Biochemist: The target is an IS66 Orf2-like protein from Succinivibrionaceae, possibly a single domain: MSILSSTGKILLVREPVCGRFGIHKLMAMISSGSIGVKWNGIDEISVITFNRKRSICKVLHIDQYGVDCTTRILNTGLFQVLFEEDALPIHLTRNELESLLGNGSFPTRKLDNVA

The starting design is this 75-residue minibinder: SMSDEERRRRILELGREMLAVARRARRGELSREEALREVKRLIGEIMAIFMQSDVVVLDAKAWYKRMKRRIEAAQ

Predicted starting complex, target first:
């Protein structure tokens, strides 16, 4: 199953975001830039967040006409996203992101950690 | 255009450079202002690479905050 749009940029937020935040609070955070992204009001994007426990994923799809928000919870396990302060910046392919969203697993290895 | 493998390598390299900048600042080899300016430049390079791909990992605010904390750490 794919919950990602085939168009637009996909923006993954690596800071935890409260799972109880609804569409209006998430949009406010994105518009203000407080989670590291600021939507330009025009371009189609998808913004992906996880709560601190990594039990809830939200996918906020935004375009010039509207916004929708999908909440995803796994039947078992947690989303294996890393929030660690010492985690280096990473690159994810679309396939790796789809695996993370689909079943929670990161497909290859734990991201590098440096002291 | 970069391959995914090249993007991974370059992004990791830039991240390691940010940590090195913070270490130099703590040793007194860079001023606090110089170190923060260099960290911002490195984050800009990472973002430029991300803009070439479909998936952008948003960690810039966390990286800046993390590097600022390391640069300001007690001697």
């Amino acid at each position: 199953m794919s919950i990602l749009s085939s168009t637009g940029k996909i923006l993954l937020v690596r800071e935890p975001v409260c799972g109880r935040f609804g569409i209006h609070k998430l949009m406010a955070m994105i518009s203000s830039g407080s989670i590291g992204v600021k939507w330009n009001g025009i371009d189609e994007i998808s913004v992906i967040t996880f709560n601190r426990k990594r039990s809830i994923c939200k996918v906020l799809h935004i375009d010039q006409y509207g916004v929708d928000c999908t909440t995803r919870i796994l039947n078992t396990g947690l989303f294996q996203v890393l929030f660690e302060e010492d985690a280096l910046p990473i690159h994810l392919t679309r396939n790796e992101l789809e695996s993370l969203l689909g079943n929670g697993s990161f497909p290859t290895r734990k991201l590098d950690n440096v002291a | 255009s970069m391959s995914d493998e090249e993007r991974r390598r370059r992004i990791l390299e830039l991240g390691r450079e940010m940590l090195a900048v913070a270490r130099r600042a703590r040793r007194g080899e860079l001023s606090r202002e110089e170190a923060l300016r260099e960290v911002k430049r490195l984050i800009g390079e990472i973002m430029a690479i991300f803009m070439q791909s479909d998936v952008v990992v948003l960690d810039a605010k966390a990286w800046y905050k993390r590097m600022k904390r390391r640069i300001e750490a007690a001697q």

How does it sit?

Structural biologist: All structures and binding effects here are computed, not measured. The binder has three helices and a short strand, which pairs with target I10 and L12 through backbone hydrogen bonds. Helices 1 and 2 cover the target's L88 to H91 loop, while helix 3 reaches target E85 and D86. Each variant is compared with the template, the best design so far.

Biochemist: Assuming the I11W variant were built, would it beat the template at binding?

Structural biologist: Probably not; it is predicted to fall far short. In helix 1, I11 nestles against target P89, I90 and H91. With tryptophan, no reliable binding arrangement emerges, suggesting that the indole is too bulky here.

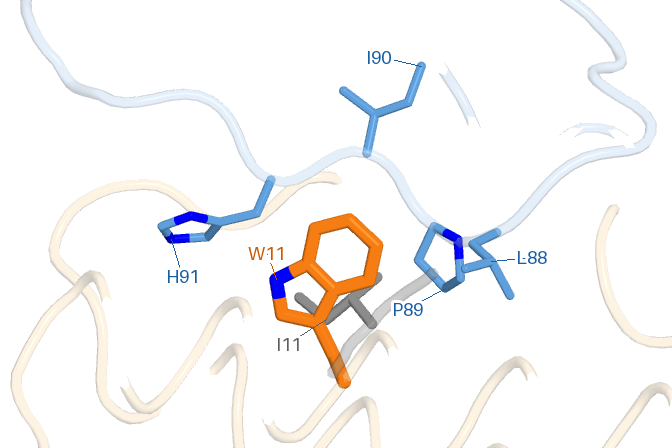
I11W beside target L88, P89, I90 and H91, with the old side chain gray, the new one orange and target residues blue. Throughout, dashed lines are the polar contacts of just the one model drawn; the discussion ignores those that don't recur across predictions.

Biochemist: Summarise the binding consequence of L58P+A62G.

Structural biologist: Greatly reduced predicted binding, with uncertain placement. L58, just past the binder's strand, contacts target L11, L12, V13 and V37 and makes backbone hydrogen bonds, while A62 touches target E15. Proline lacks a backbone NH and glycine may loosen helix 3, so either could be responsible.

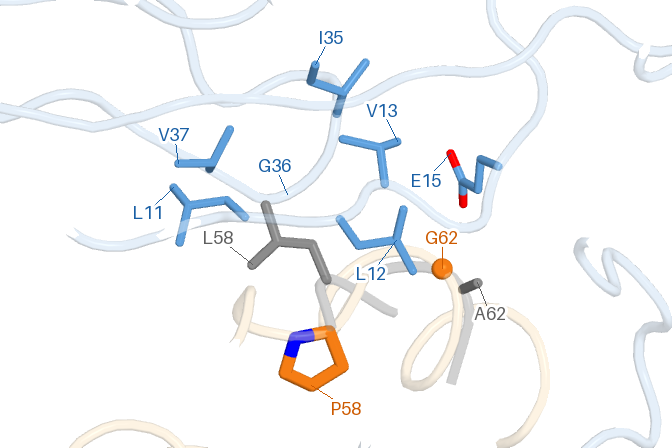
L58P+A62G laid onto the earlier design's pose, near target L11, L12, V13, E15 and V37.

Biochemist: Does V56T give better affinity than the template has?

Structural biologist: No, poorer predicted affinity, and no dependable docking. V56 pairs with the target strand and rests against target L11. Threonine has a similar shape, so its hydroxyl is presumably unwelcome at this greasy contact.

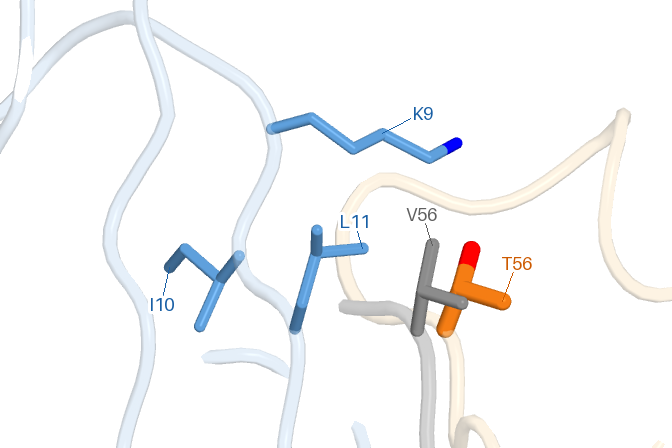
V56T with target K9, I10 and L11.

Biochemist: Give me a call on L19Y+V55Y+L58V: keep, cut, or indifferent?

Structural biologist: Cut; predicted binding worsens sharply, leaving no trustworthy pose. L19 in helix 1 touches target L88, V55 fits among target I10, L92, R94 and L97, and L58 covers target L11 to V13. Tyrosines may crowd and valine may underfill, but these effects can't be separated.

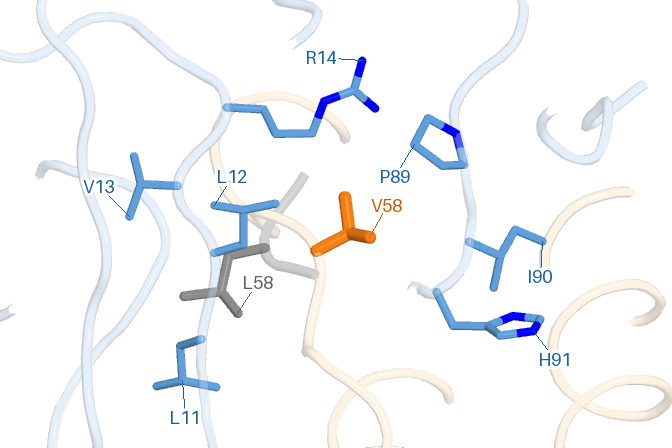
L58V with target L11, L12, V13 and R14.

Biochemist: Indicate whether L12Y+V56Y+K61N raises, lowers, or preserves binding.

Structural biologist: It lowers predicted binding, and the placement is unreliable. Binder L12 meets target L88, V56 meets target L11, and K61 hydrogen-bonds to the target's S34 backbone. Larger rings or a shorter reach could each disturb the fit.

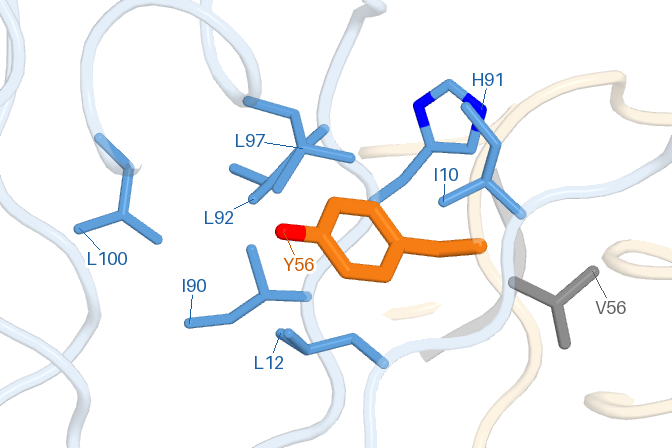
V56Y with target I10, L12, I90 and L92.

Biochemist: Which direction does affinity move with F50Y+R66V?

Structural biologist: Upward in the prediction, so this becomes the template. In helix 2, Y50 retains phenylalanine's contact with target I90 and adds a hydrogen bond to that residue's backbone. V66 gives up arginine's contacts with target E85. Elsewhere, binder A62 gains target E84, and binder R70 loses its salt bridge to target D86. The new hydroxyl plausibly helps, though it isn't isolated.

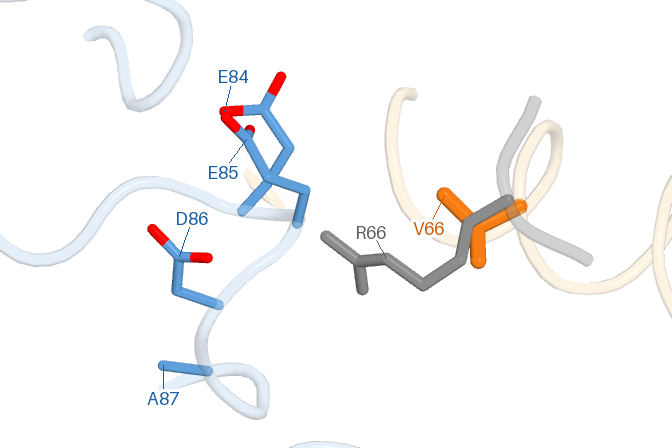
R66V with target E84, E85, D86 and A87.

Biochemist: Would L12Y+Y50L+M51Q, if built, outdo the template?

Structural biologist: Probably not; predicted binding is far weaker, with no convincing pose. Leucine cannot make Y50's hydrogen bond to target I90, and tyrosine adds bulk beside target L88. M51 bonds to target K9 through backbone, which glutamine could in principle preserve. The cause remains unassigned.

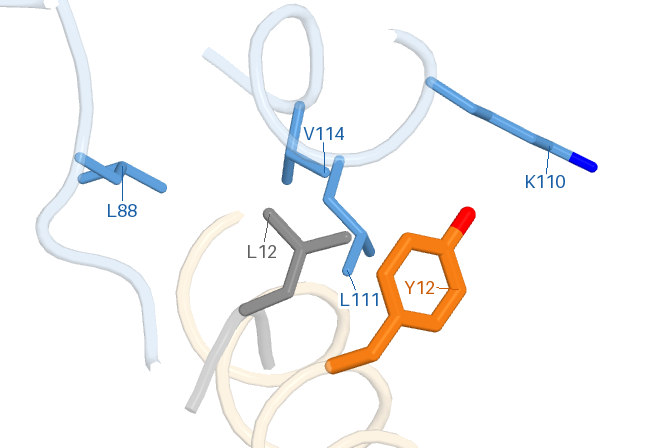
L12Y with target L88, K110, L111 and V114.

Biochemist: What is the binding consequence of D4E+A60P?

Structural biologist: Reduced binding is predicted. Near the start of helix 1, E4 keeps aspartate's hydrogen bond to target H91 and contact with target T93, and also leans on that histidine. Position 60 makes no lasting target contact either way. These contacts don't explain the decline.

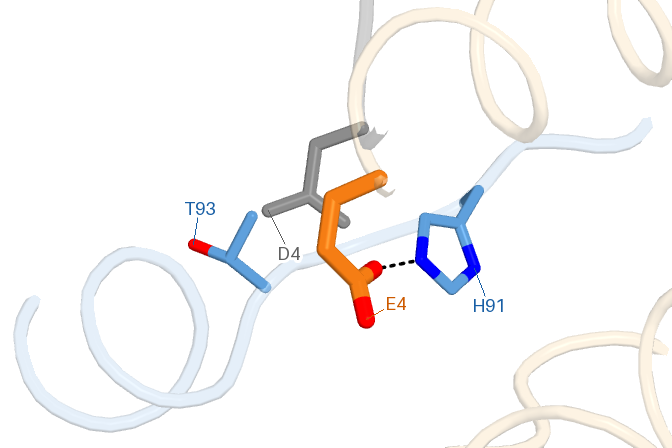
D4E with target H91 and T93.

Biochemist: Does D4E alone give better affinity?

Structural biologist: No, poorer predicted affinity. The hydrogen bond to target H91 survives, but the target T93 contact goes, as does Y50's packing against target I90. Since the preceding variant keeps those contacts and still declines, I infer only that the shorter aspartate suits this spot better.

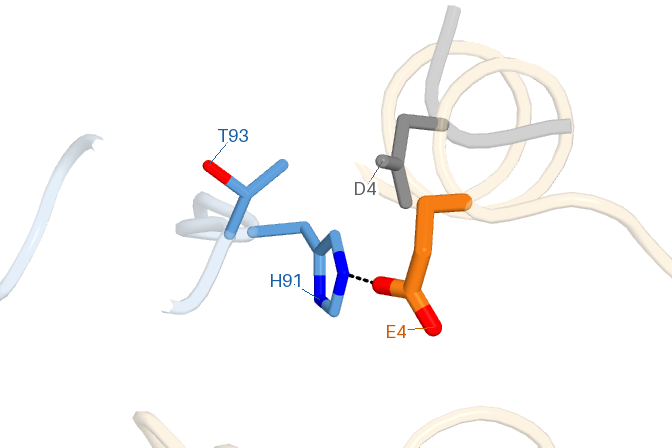
D4E alone, beside target H91 and T93.

Biochemist: Keep, cut, or indifferent on R7K+G44A+V66R?

Structural biologist: Keep; predicted binding improves, making this the template. K7 lies against target H91 as arginine did. The restored R66 hydrogen-bonds to the backbone of target E84 and A87 and touches target E85, although Y50 loses its packing against target I90. A44 has no stable target contact but might steady helix 2 better than glycine. No single mutation can take the credit.

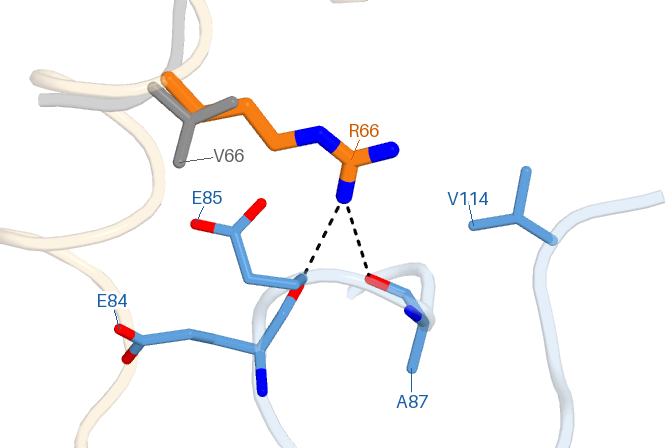
V66R with target E84, E85, A87 and V114.

Biochemist: Does E5M+L19E+V57D raise, lower, or preserve binding?

Structural biologist: It lowers predicted binding greatly, and no clear pose is found. E5 has no regular target partner, L19 touches target L88, and V57 sits against target R14 and I90. Placing acids at two hydrophobic contacts is probably costly, especially on the strand.

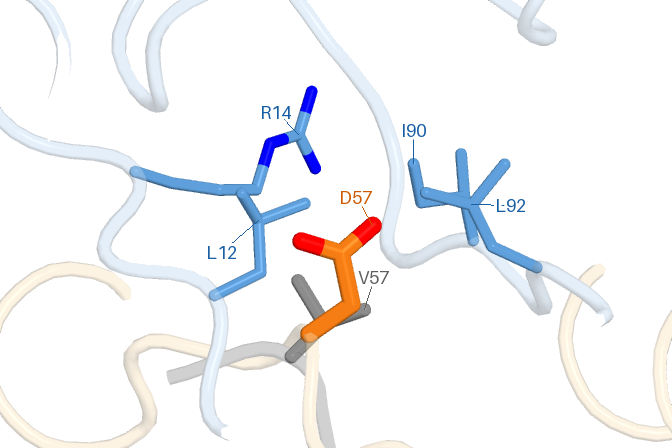
V57D laid onto the earlier design's pose, near target L12, R14, I90 and L92.

Biochemist: Which way does affinity go with D4E+D59E+A62V?

Structural biologist: Steeply downward in the model. The binder adopts a different pose, where none of the three holds a target contact. Gone are D4's hydrogen bond to target H91, D59's salt bridge to target R14, and A62's contact with target E84. D4E is unfavorable alone, but the others may contribute.

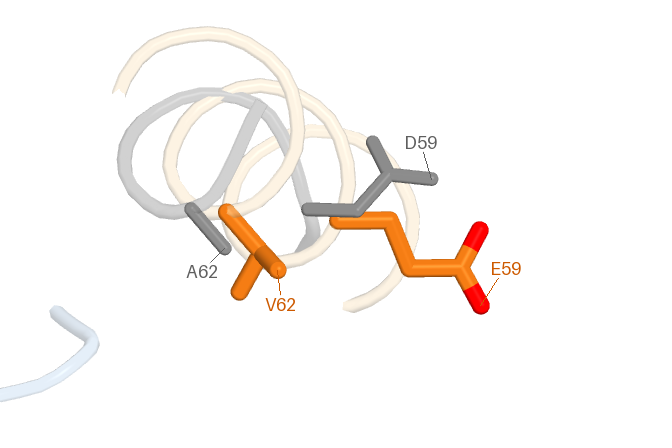
D59E+A62V with the old binder laid onto the new pose, and no target residue close enough to draw.

Biochemist: Assuming I11A+Q52N+W63Y were made, would it beat the template?

Structural biologist: Probably not; it is expected to fall far short, and its position is unresolved. I11 and helix 3's W63 both press on target P89 and its neighbors, whereas Q52 only grazes target K9. Shrinking both hydrophobic side chains probably leaves that loop poorly covered.

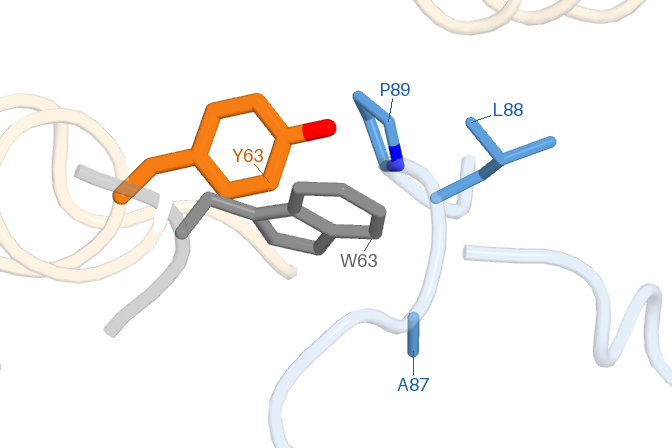
W63Y with target A87, L88 and P89.

Biochemist: Summarise what L19H does to binding.

Structural biologist: Essentially unaltered predicted binding, so the template stays. Leucine rests on target L88, while histidine only brushes target D86 and L88. That leucine contact apparently contributes little.

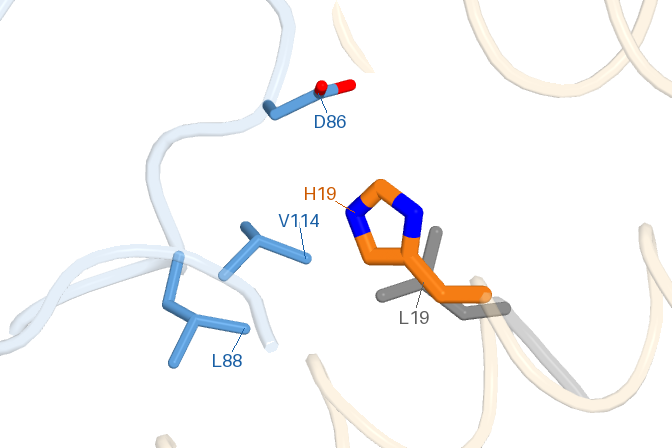
L19H with target D86, L88 and V114.

Biochemist: Does R8G+A62Y+R66H improve affinity over the template?

Structural biologist: No, poorer affinity is predicted. G8 loses arginine's salt bridge to target E96 and scarcely reaches target H91. H66 loses the hydrogen bonds to the target backbone, and Y62 trades target E84 for E15 and G36. Binder V57 gains target L92, while L58 loses target L11. Removing both arginines may outweigh the new packing.

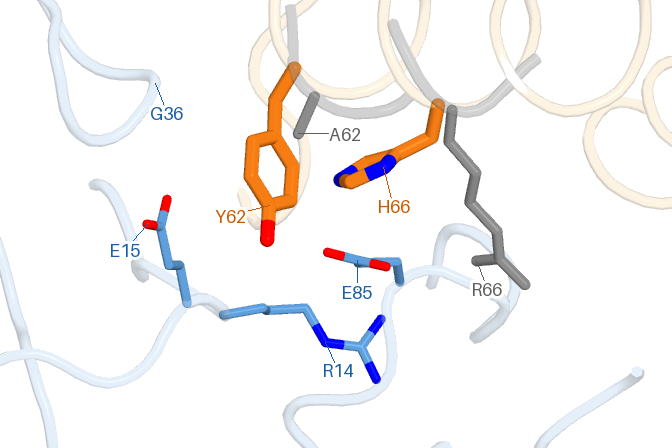
A62Y+R66H with the old binder laid onto the new pose, near target R14, E15, G36 and E85.

Biochemist: Your call on L19I: keep, cut, or indifferent?

Structural biologist: Indifferent; predicted binding is flat, and leucine stays. Isoleucine contacts target V114 instead of L88. Together with the histidine result, that suggests some tolerance at this position.

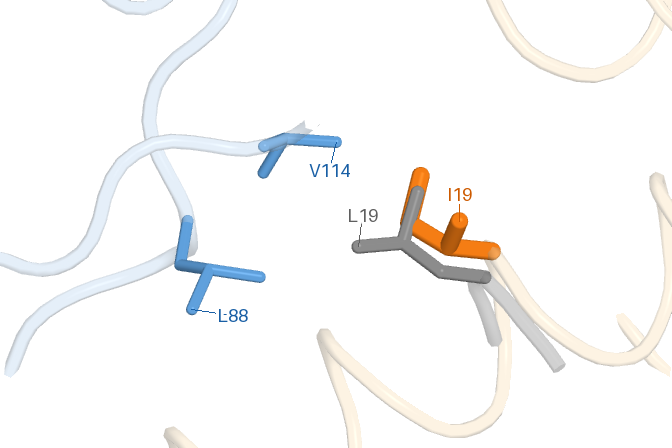
L19I with target L88 and V114.

Biochemist: Indicate whether V57I raises, lowers, or preserves binding.

Structural biologist: It raises predicted binding and becomes the template. Valine touches target R14 and I90, whereas isoleucine reaches target L12, I90 and L92. The extra carbon seems to fill this hydrophobic patch better while retaining the beta branching that suits a strand.

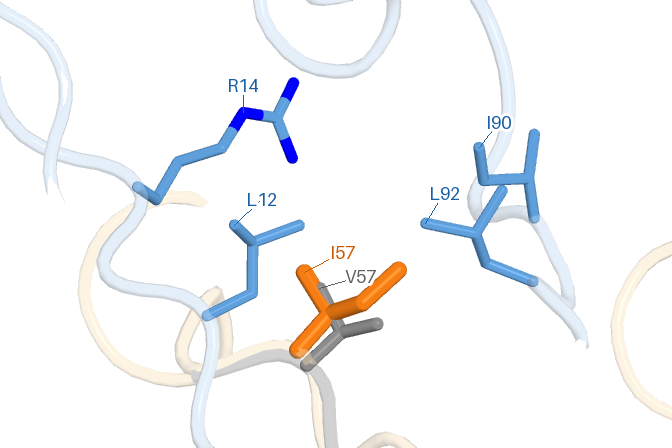
V57I with target L12, R14, I90 and L92.

Biochemist: Where does affinity move with A60P?

Structural biologist: Downward, by prediction. Neither residue maintains a target contact, so contacts offer no explanation. Proline might constrain the start of helix 3, next to the binder's L58 and D59.

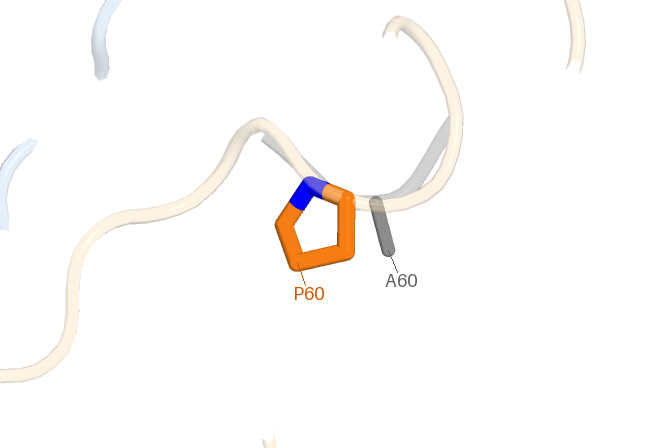
A60P, with no target residue close enough to draw.

Biochemist: If A60P+M67A were built, would it surpass the template?

Structural biologist: Probably not; the prediction has it falling short. Neither helix 3 position holds the target before or after. However, binder D59 loses its salt bridge to target R14 and W63 loses target A87 and L88, while R66 gains a hydrogen bond to the target's E85 backbone. Helix 3 may shift, though A60P is already unfavorable alone.

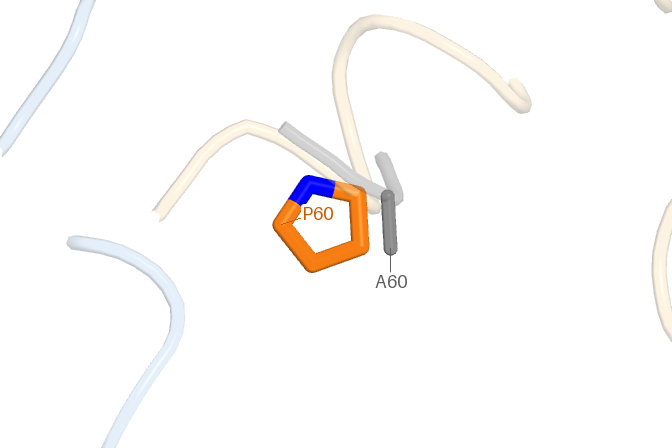
A60P in the A60P+M67A variant, with no target residue near enough to draw.

Biochemist: Which design comes out best overall?

Structural biologist: The one carrying R7K+G44A+F50Y+V57I, with position 66 back to arginine. It is predicted to bind far better than the start, with a confidently modelled interface.

Its sequence is: SMSDEEKRRRILELGREMLAVARRARRGELSREEALREVKRLIAEIMAIYMQSDVVILDAKAWYKRMKRRIEAAQ

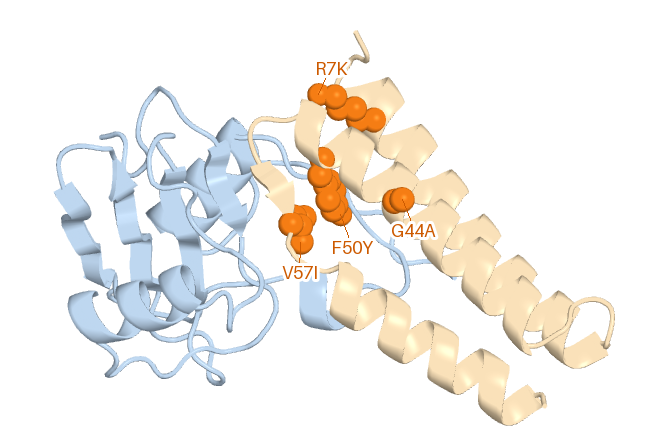
The whole final complex, with the target pale blue, the binder pale orange and side chains that differ from the start as orange spheres.

Biochemist: So what does this target want from a binder?

Structural biologist: The predictions favor a binder strand paired with target I10 and L12 and lined with aliphatic side chains: V55, V56, I57 and L58. Isoleucine at 57 is the one gain traced to a single mutation.

They also favor hydrophobic cover for the target's L88 to H91 loop from binder I11, L12, I46 and W63, with Y50 offering a hydroxyl to the target's I90 backbone. Around that, binder D4 hydrogen-bonds to target H91, and binder R8, R16, D54 and D59 form salt bridges with target E96, D112, R94 and R14, respectively. Most of these roles rest on modelled contacts or combined mutations. Binder position 19 accepts histidine or isoleucine without predicted gain.

On the binder, the predictions argue against tryptophan at 11, threonine at 56, glutamate at 4 and proline at 60. Less certainly, they discourage charge, proline or large rings along the strand, and smaller side chains over target P89.